The target is the addiction module toxin RelE from Actinomycetota, possibly a single domain of it.

Target sequence: MTDKPAKKAVAASGDAASRGPAQFAKVQLTDEAIADLKGIEQRAPAVLTEVFRALKRLDAGTLRPVPLNDYGKTGDLSDCGKIVVETEGHPEYRIVVRDVGNGVEVLEVVTVEERTQDLAYLITGVRLGRITDPIRRSDTQRKIARIRRLRDT

Starting minibinder sequence: MRRFRRNYKGAIIEYTEDASEVTLYYDDDASEDEIIEYYLAVMMLLLKRNNKETFQFYFSELLSL

All structures and binding outcomes here are predictions drawn from computed models of the complex, not measurements.

## Round 1: L63R

With L63R, the design is expected to be a much weaker binder, so the starting sequence remains the current lead. L63, on the binder's second helix, rests against target L55, K56 and D59. Arginine might seem a partner for that aspartate, but the variant cannot be placed reliably on the target. The site probably needs leucine's nonpolar surface.

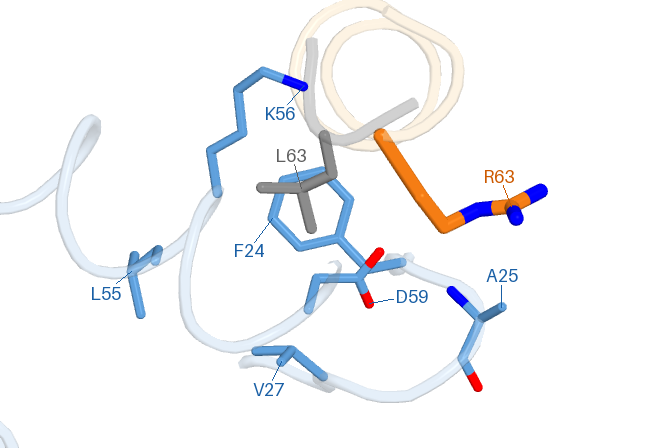
L63R, with the old side chain in gray, the new one in orange, and target residues including L55, K56 and D59 in blue. Here and below, any dashes link polar atoms that lie close in one sampled model; the text follows the consensus of the predictions, so the two can differ.

## Round 2: F55N

Predicted affinity is far lower with F55N. The phenylalanine, also on the second helix, lies against target L29 and I34, and without it the model settles on no convincing complex. A small, polar amide is presumably a poor cover for two aliphatic side chains.

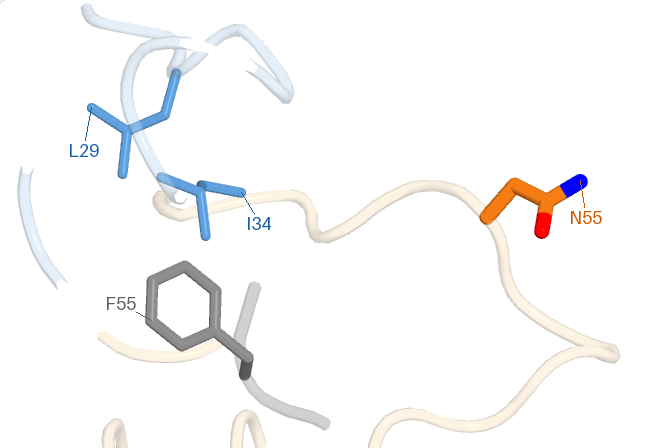
F55N beside target L29 and I34, with the variant laid onto the earlier design's pose.

## Round 3: E32K, F57L, Y58G, L63H

Together, E32K, F57L, Y58G and L63H are predicted to be strongly deleterious. In the current lead, F57 and Y58 cover target V10 and A12, with the tyrosine also hydrogen-bonding to that valine's backbone. Glycine can do neither job. Binder E32 and L63 both touch target K56, which a new lysine could repel. No dependable binding mode emerges, and the blame cannot be divided among the four.

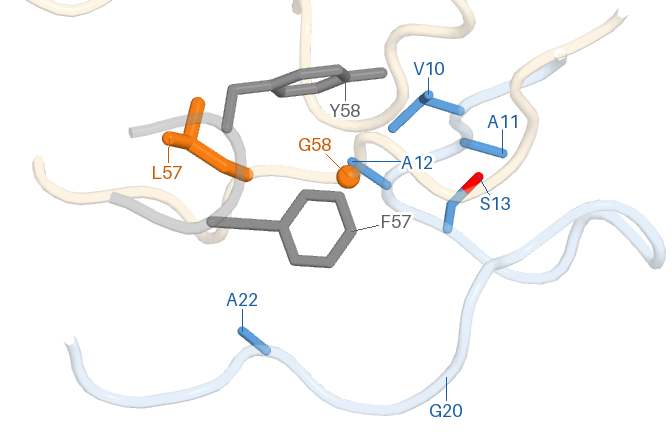
F57L and Y58G near target V10, A11 and A12, overlaid on the earlier pose.

## Round 4: L24E

L24E makes the modelled interaction much weaker. L24 belongs to the binder's third strand and pairs with target V10 through a main-chain hydrogen bond. Glutamate loses that bond and only grazes target K8 and V10, while the hydrogen bonds from binder G10 to target K7 and from binder D28 to target K8 also disappear. A charge beside the nonpolar valine probably unsettles the pairing, even though the backbones are what pair.

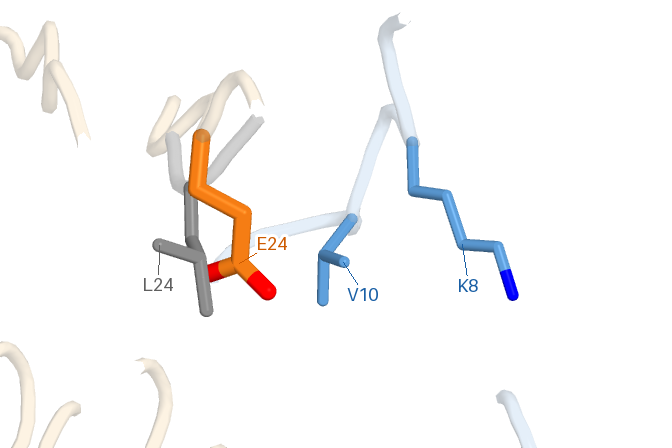
L24E with target K8 and V10.

## Round 5: T23Q, Y26E, E61W, L62E

The variant carrying T23Q, Y26E, E61W and L62E is a far poorer predicted binder. On the current lead's third strand, T23 touches target A11, and Y26 lies along target K8 and pairs with its backbone. On the second helix, L62 meets target F52 and K56, while E61 hardly reaches the target. The variant's placement is uncertain. Turning two packing residues into carboxylates is a plausible cause, though neither is tested alone.

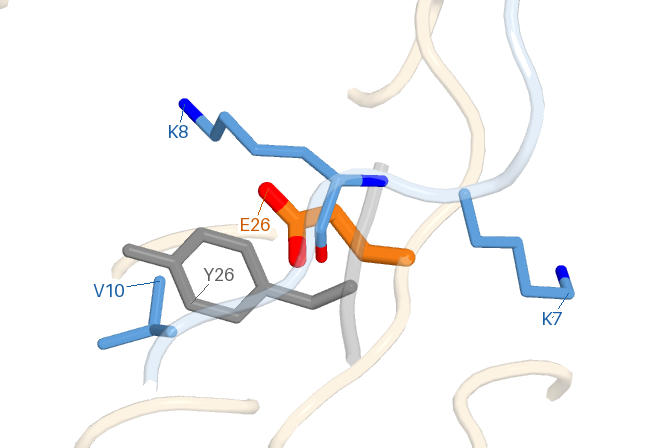
Y26E with target K7, K8 and V10.

## Round 6: L63W

L63W lowers predicted affinity sharply. As with arginine, no trustworthy arrangement replaces leucine's contacts with target L55, K56 and D59. Tryptophan is largely nonpolar, so hydrophobicity alone seems insufficient: the site probably also selects for leucine's size and shape.

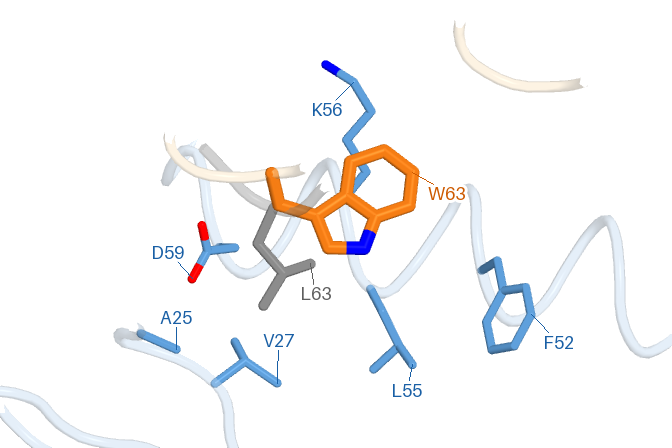
L63W among target V27, F52, L55, K56 and D59.

## Round 7: D28E

D28E is predicted to be neutral and is not kept. This binder loop residue retains its main-chain hydrogen bond with target A6. The longer side chain gives up a hydrogen bond to the backbone of target K8 and instead lies against both residues, apparently an even trade.

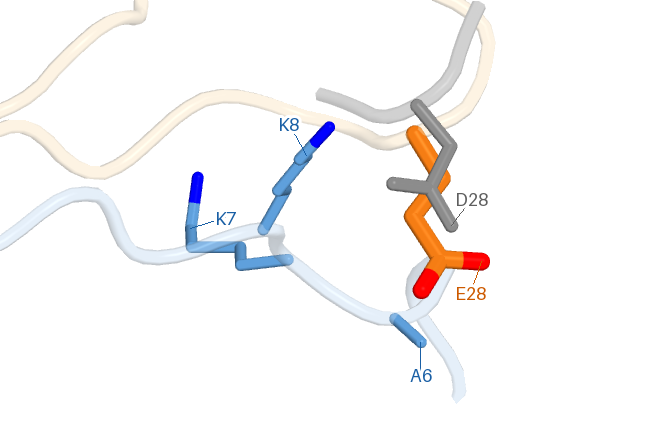
D28E beside target A6, K7 and K8.

## Round 8: R49K

R49K gives a better predicted binder, which becomes the current lead. Neither side chain at this first-helix position makes lasting contact with the target, so the effect is presumably indirect. Nearby, binder L47 moves from target I34 to L37, and binder K48 and K52 gain contacts with target E41 and I34, respectively. Against that, binder D33 loses its salt bridge to target R53, and binder L40 leaves target L48. The contacts do not clearly explain the net gain.

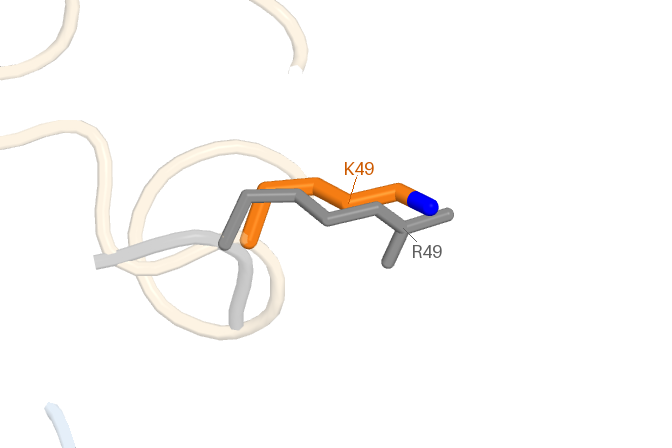
R49K, with the old binder laid onto the new pose and no target residue close enough to draw.

## Round 9: F57H

Predicted affinity is about the same with F57H, and the current lead stands. Phenylalanine covers target V10, A11 and A12, whereas histidine reaches only the two alanines. Some neighboring contacts go too, including the main-chain bond between binder V22 and target A12. A smaller, more polar ring appears adequate here.

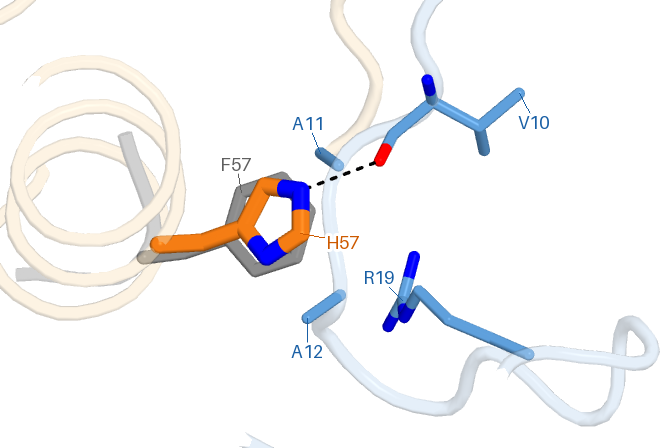
F57H with target V10, A11, A12 and R19.

## Round 10: L40I

The modelled interaction gets stronger with L40I, which joins R49K in the current lead. Both isomers reach from the first helix to target T49 and F52. The gains lie elsewhere: binder L62 picks up contact with target F52, and binder L65 forms a backbone hydrogen bond with target K56. Isoleucine branches closer to the main chain, which may subtly change how the two helices sit on the target.

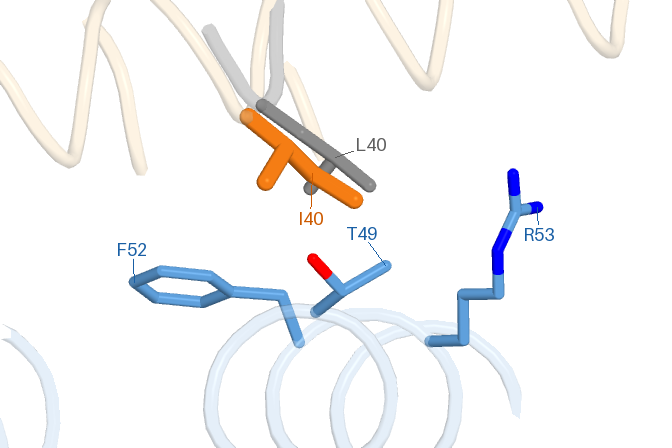
L40I against target T49, F52 and R53.

## Round 11: L24A, Y26R, D27L, E37D

Combining L24A, Y26R, D27L and E37D is expected to give a much weaker binder. The current lead's L24 and Y26 pair with target V10 and K8, and its D27 touches target K4. None of their replacements holds a steady contact, the binder shifts, and its V22 and Y25 lose their partners as well. Binder D37 does gain a salt bridge with target R53, but one ion pair seems poor compensation for a detached strand.

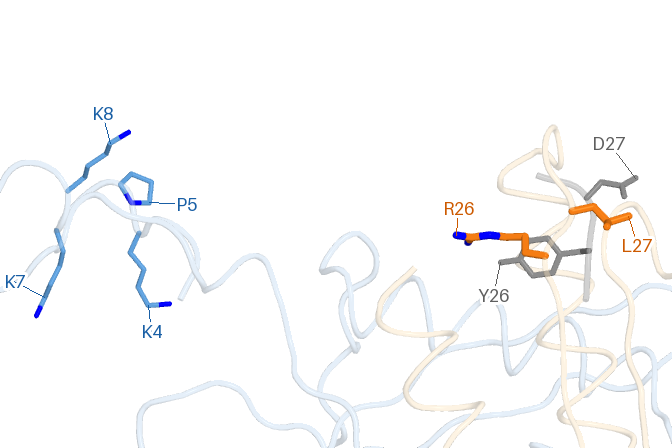
Y26R and D27L with target K4, P5, K7 and K8.

## Round 12: L24F

L24F leaves the modelled interaction essentially unchanged and is not carried forward. Phenylalanine preserves the main-chain bond to target V10 and adds packing against it, while binder Y39, F57 and L62 lose contacts with target V10, A11 and F52, respectively. Set beside L24E, this suggests that the position accepts extra nonpolar bulk much more readily than a negative charge.

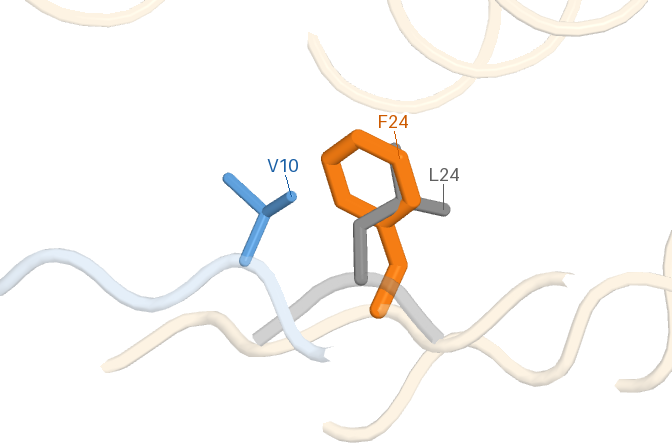
L24F next to target V10.

## Round 13: I36V, Y39E, I40V, E53D

Predicted affinity falls steeply with I36V, Y39E, I40V and E53D. The binder shifts, and its first helix changes partners: position 36 moves from target K56 to R53, and position 40 from target T49 to L48 while keeping F52. Binder E39 abandons tyrosine's contact with target V10 for target F52 and a salt bridge to K56. Binder position 53 has little contact in either form. The smaller valines and the new charge may seat the helix less well, but their effects cannot be separated.

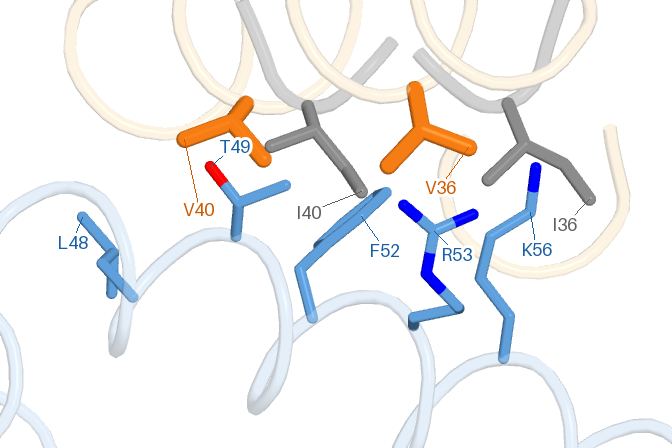
I40V and I36V with target L48, T49, F52, R53 and K56.

## Round 14: S20W, T23M, Y39N, F55K

The set S20W, T23M, Y39N and F55K is predicted to be highly deleterious. In the current lead, S20 and T23 only brush the target, Y39 touches target V10, and F55 nestles among target L29, I34 and F52. The variant yields no reliable complex. A lysine in that hydrophobic patch is a likely contributor, given the F55N result, though the other mutations may matter too.

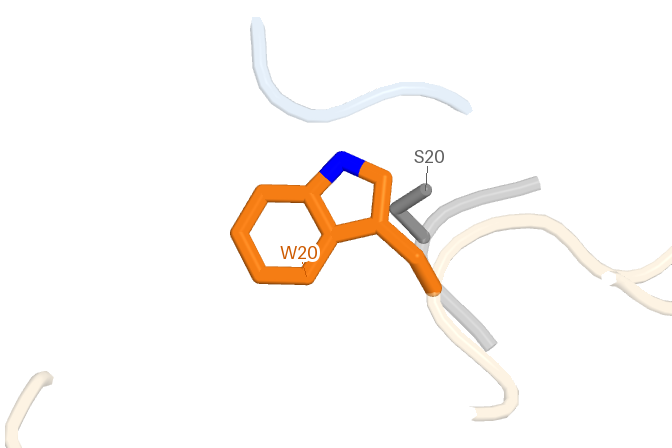
S20W overlaid on the earlier pose, with no target residue near enough to show.

## Round 15: G10W, I40M, E53T, E61T

G10W, I40M, E53T and E61T produce a much poorer predicted binder. The current lead's G10, in a loop, makes a backbone hydrogen bond with target K7, and its I40 meets target T49 and F52. The two glutamates have little or no contact. Tryptophan could strain the loop and methionine could alter the helix packing, but the variant's position is too uncertain to tell.

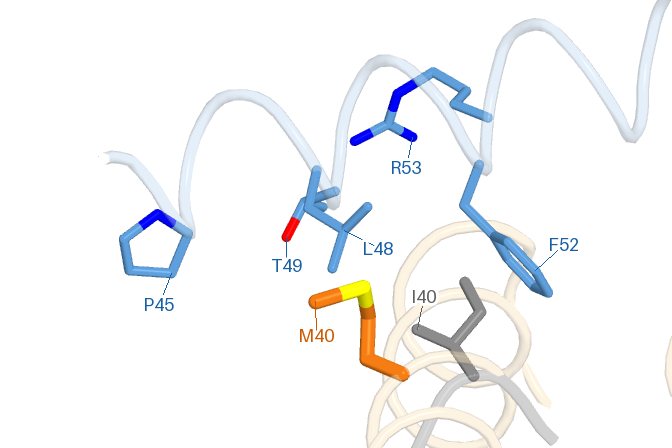
I40M among target P45, L48, T49, F52 and R53.

## Round 16: D27H, K48R, Q56L, L62F

Predicted affinity is higher with D27H, K48R, Q56L and L62F, and all four enter the current lead. Binder H27 keeps the loop's contact with target K4 and extends it to P5. Binder R48 preserves the salt bridge to target E41, and binder position 56 remains marginal. Binder F62 lies against target F52 and K56 as leucine does, though without the backbone hydrogen bond.

Elsewhere, binder E37 gains a salt bridge to target R53, binder T23 replaces Y39 against target V10, and binder Y26 loses its main-chain bond to target K8. The two new rings may offer broader packing surfaces, but no single mutation can take the credit.

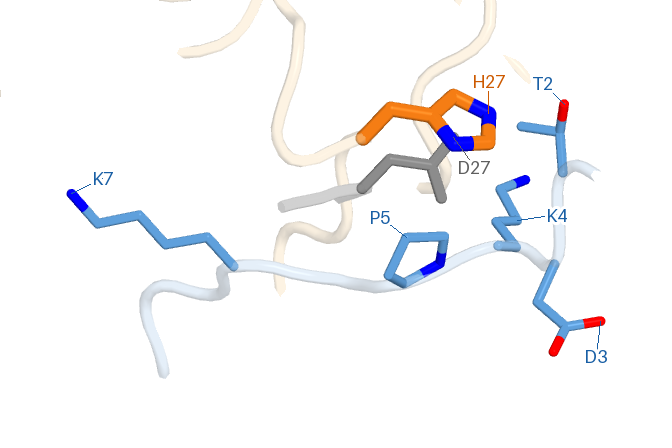
D27H near target T2, D3, K4, P5 and K7.

## The final design

The best design carries D27H, L40I, K48R, R49K, Q56L and L62F, and is expected to be a far stronger binder than the starting sequence.

Final sequence: MRRFRRNYKGAIIEYTEDASEVTLYYHDDASEDEIIEYYIAVMMLLLRKNNKETFLFYFSEFLSL

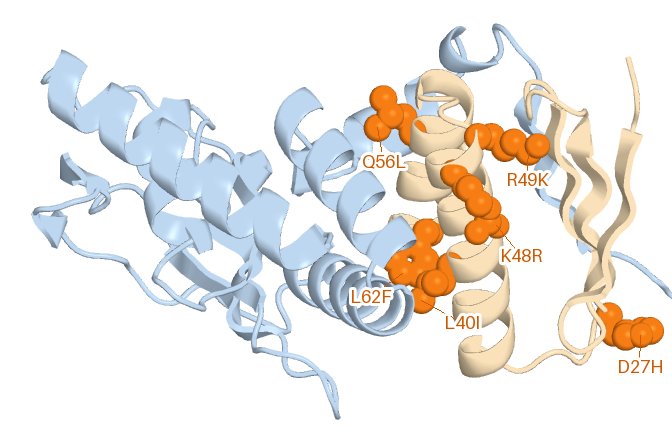
The whole final complex, with the target in pale blue, the binder in pale orange, and side chains that differ from the start as orange spheres.

## What the target wants

The predictions favor a nonpolar helical face centered on target F52, which binder I40, M43, F55, F59 and F62 all touch. Isoleucine is preferred to leucine at binder position 40. Phenylalanine at 55 and leucine at 63 fare far better than every replacement tried, arguing against polar residues at the first and charge or extra bulk at the second. Around this face, binder E37, R48 and K52 complement the charges of target R53, E41 and D31.

They also favor a binder strand paired with the target's N-terminal segment. In the final model, binder V22, L24 and Y26 bond to the backbones of target A11, A9 and K7, one residue over from the starting register, and binder Y58 adds a hydrogen bond to target A9. Binder position 24 accepts leucine or phenylalanine but not glutamate, while 28 and 57 tolerate conservative changes. Mutations that detach the strand or displace the helical face are best avoided, since such variants have much lower predicted affinity even when they gain a salt bridge.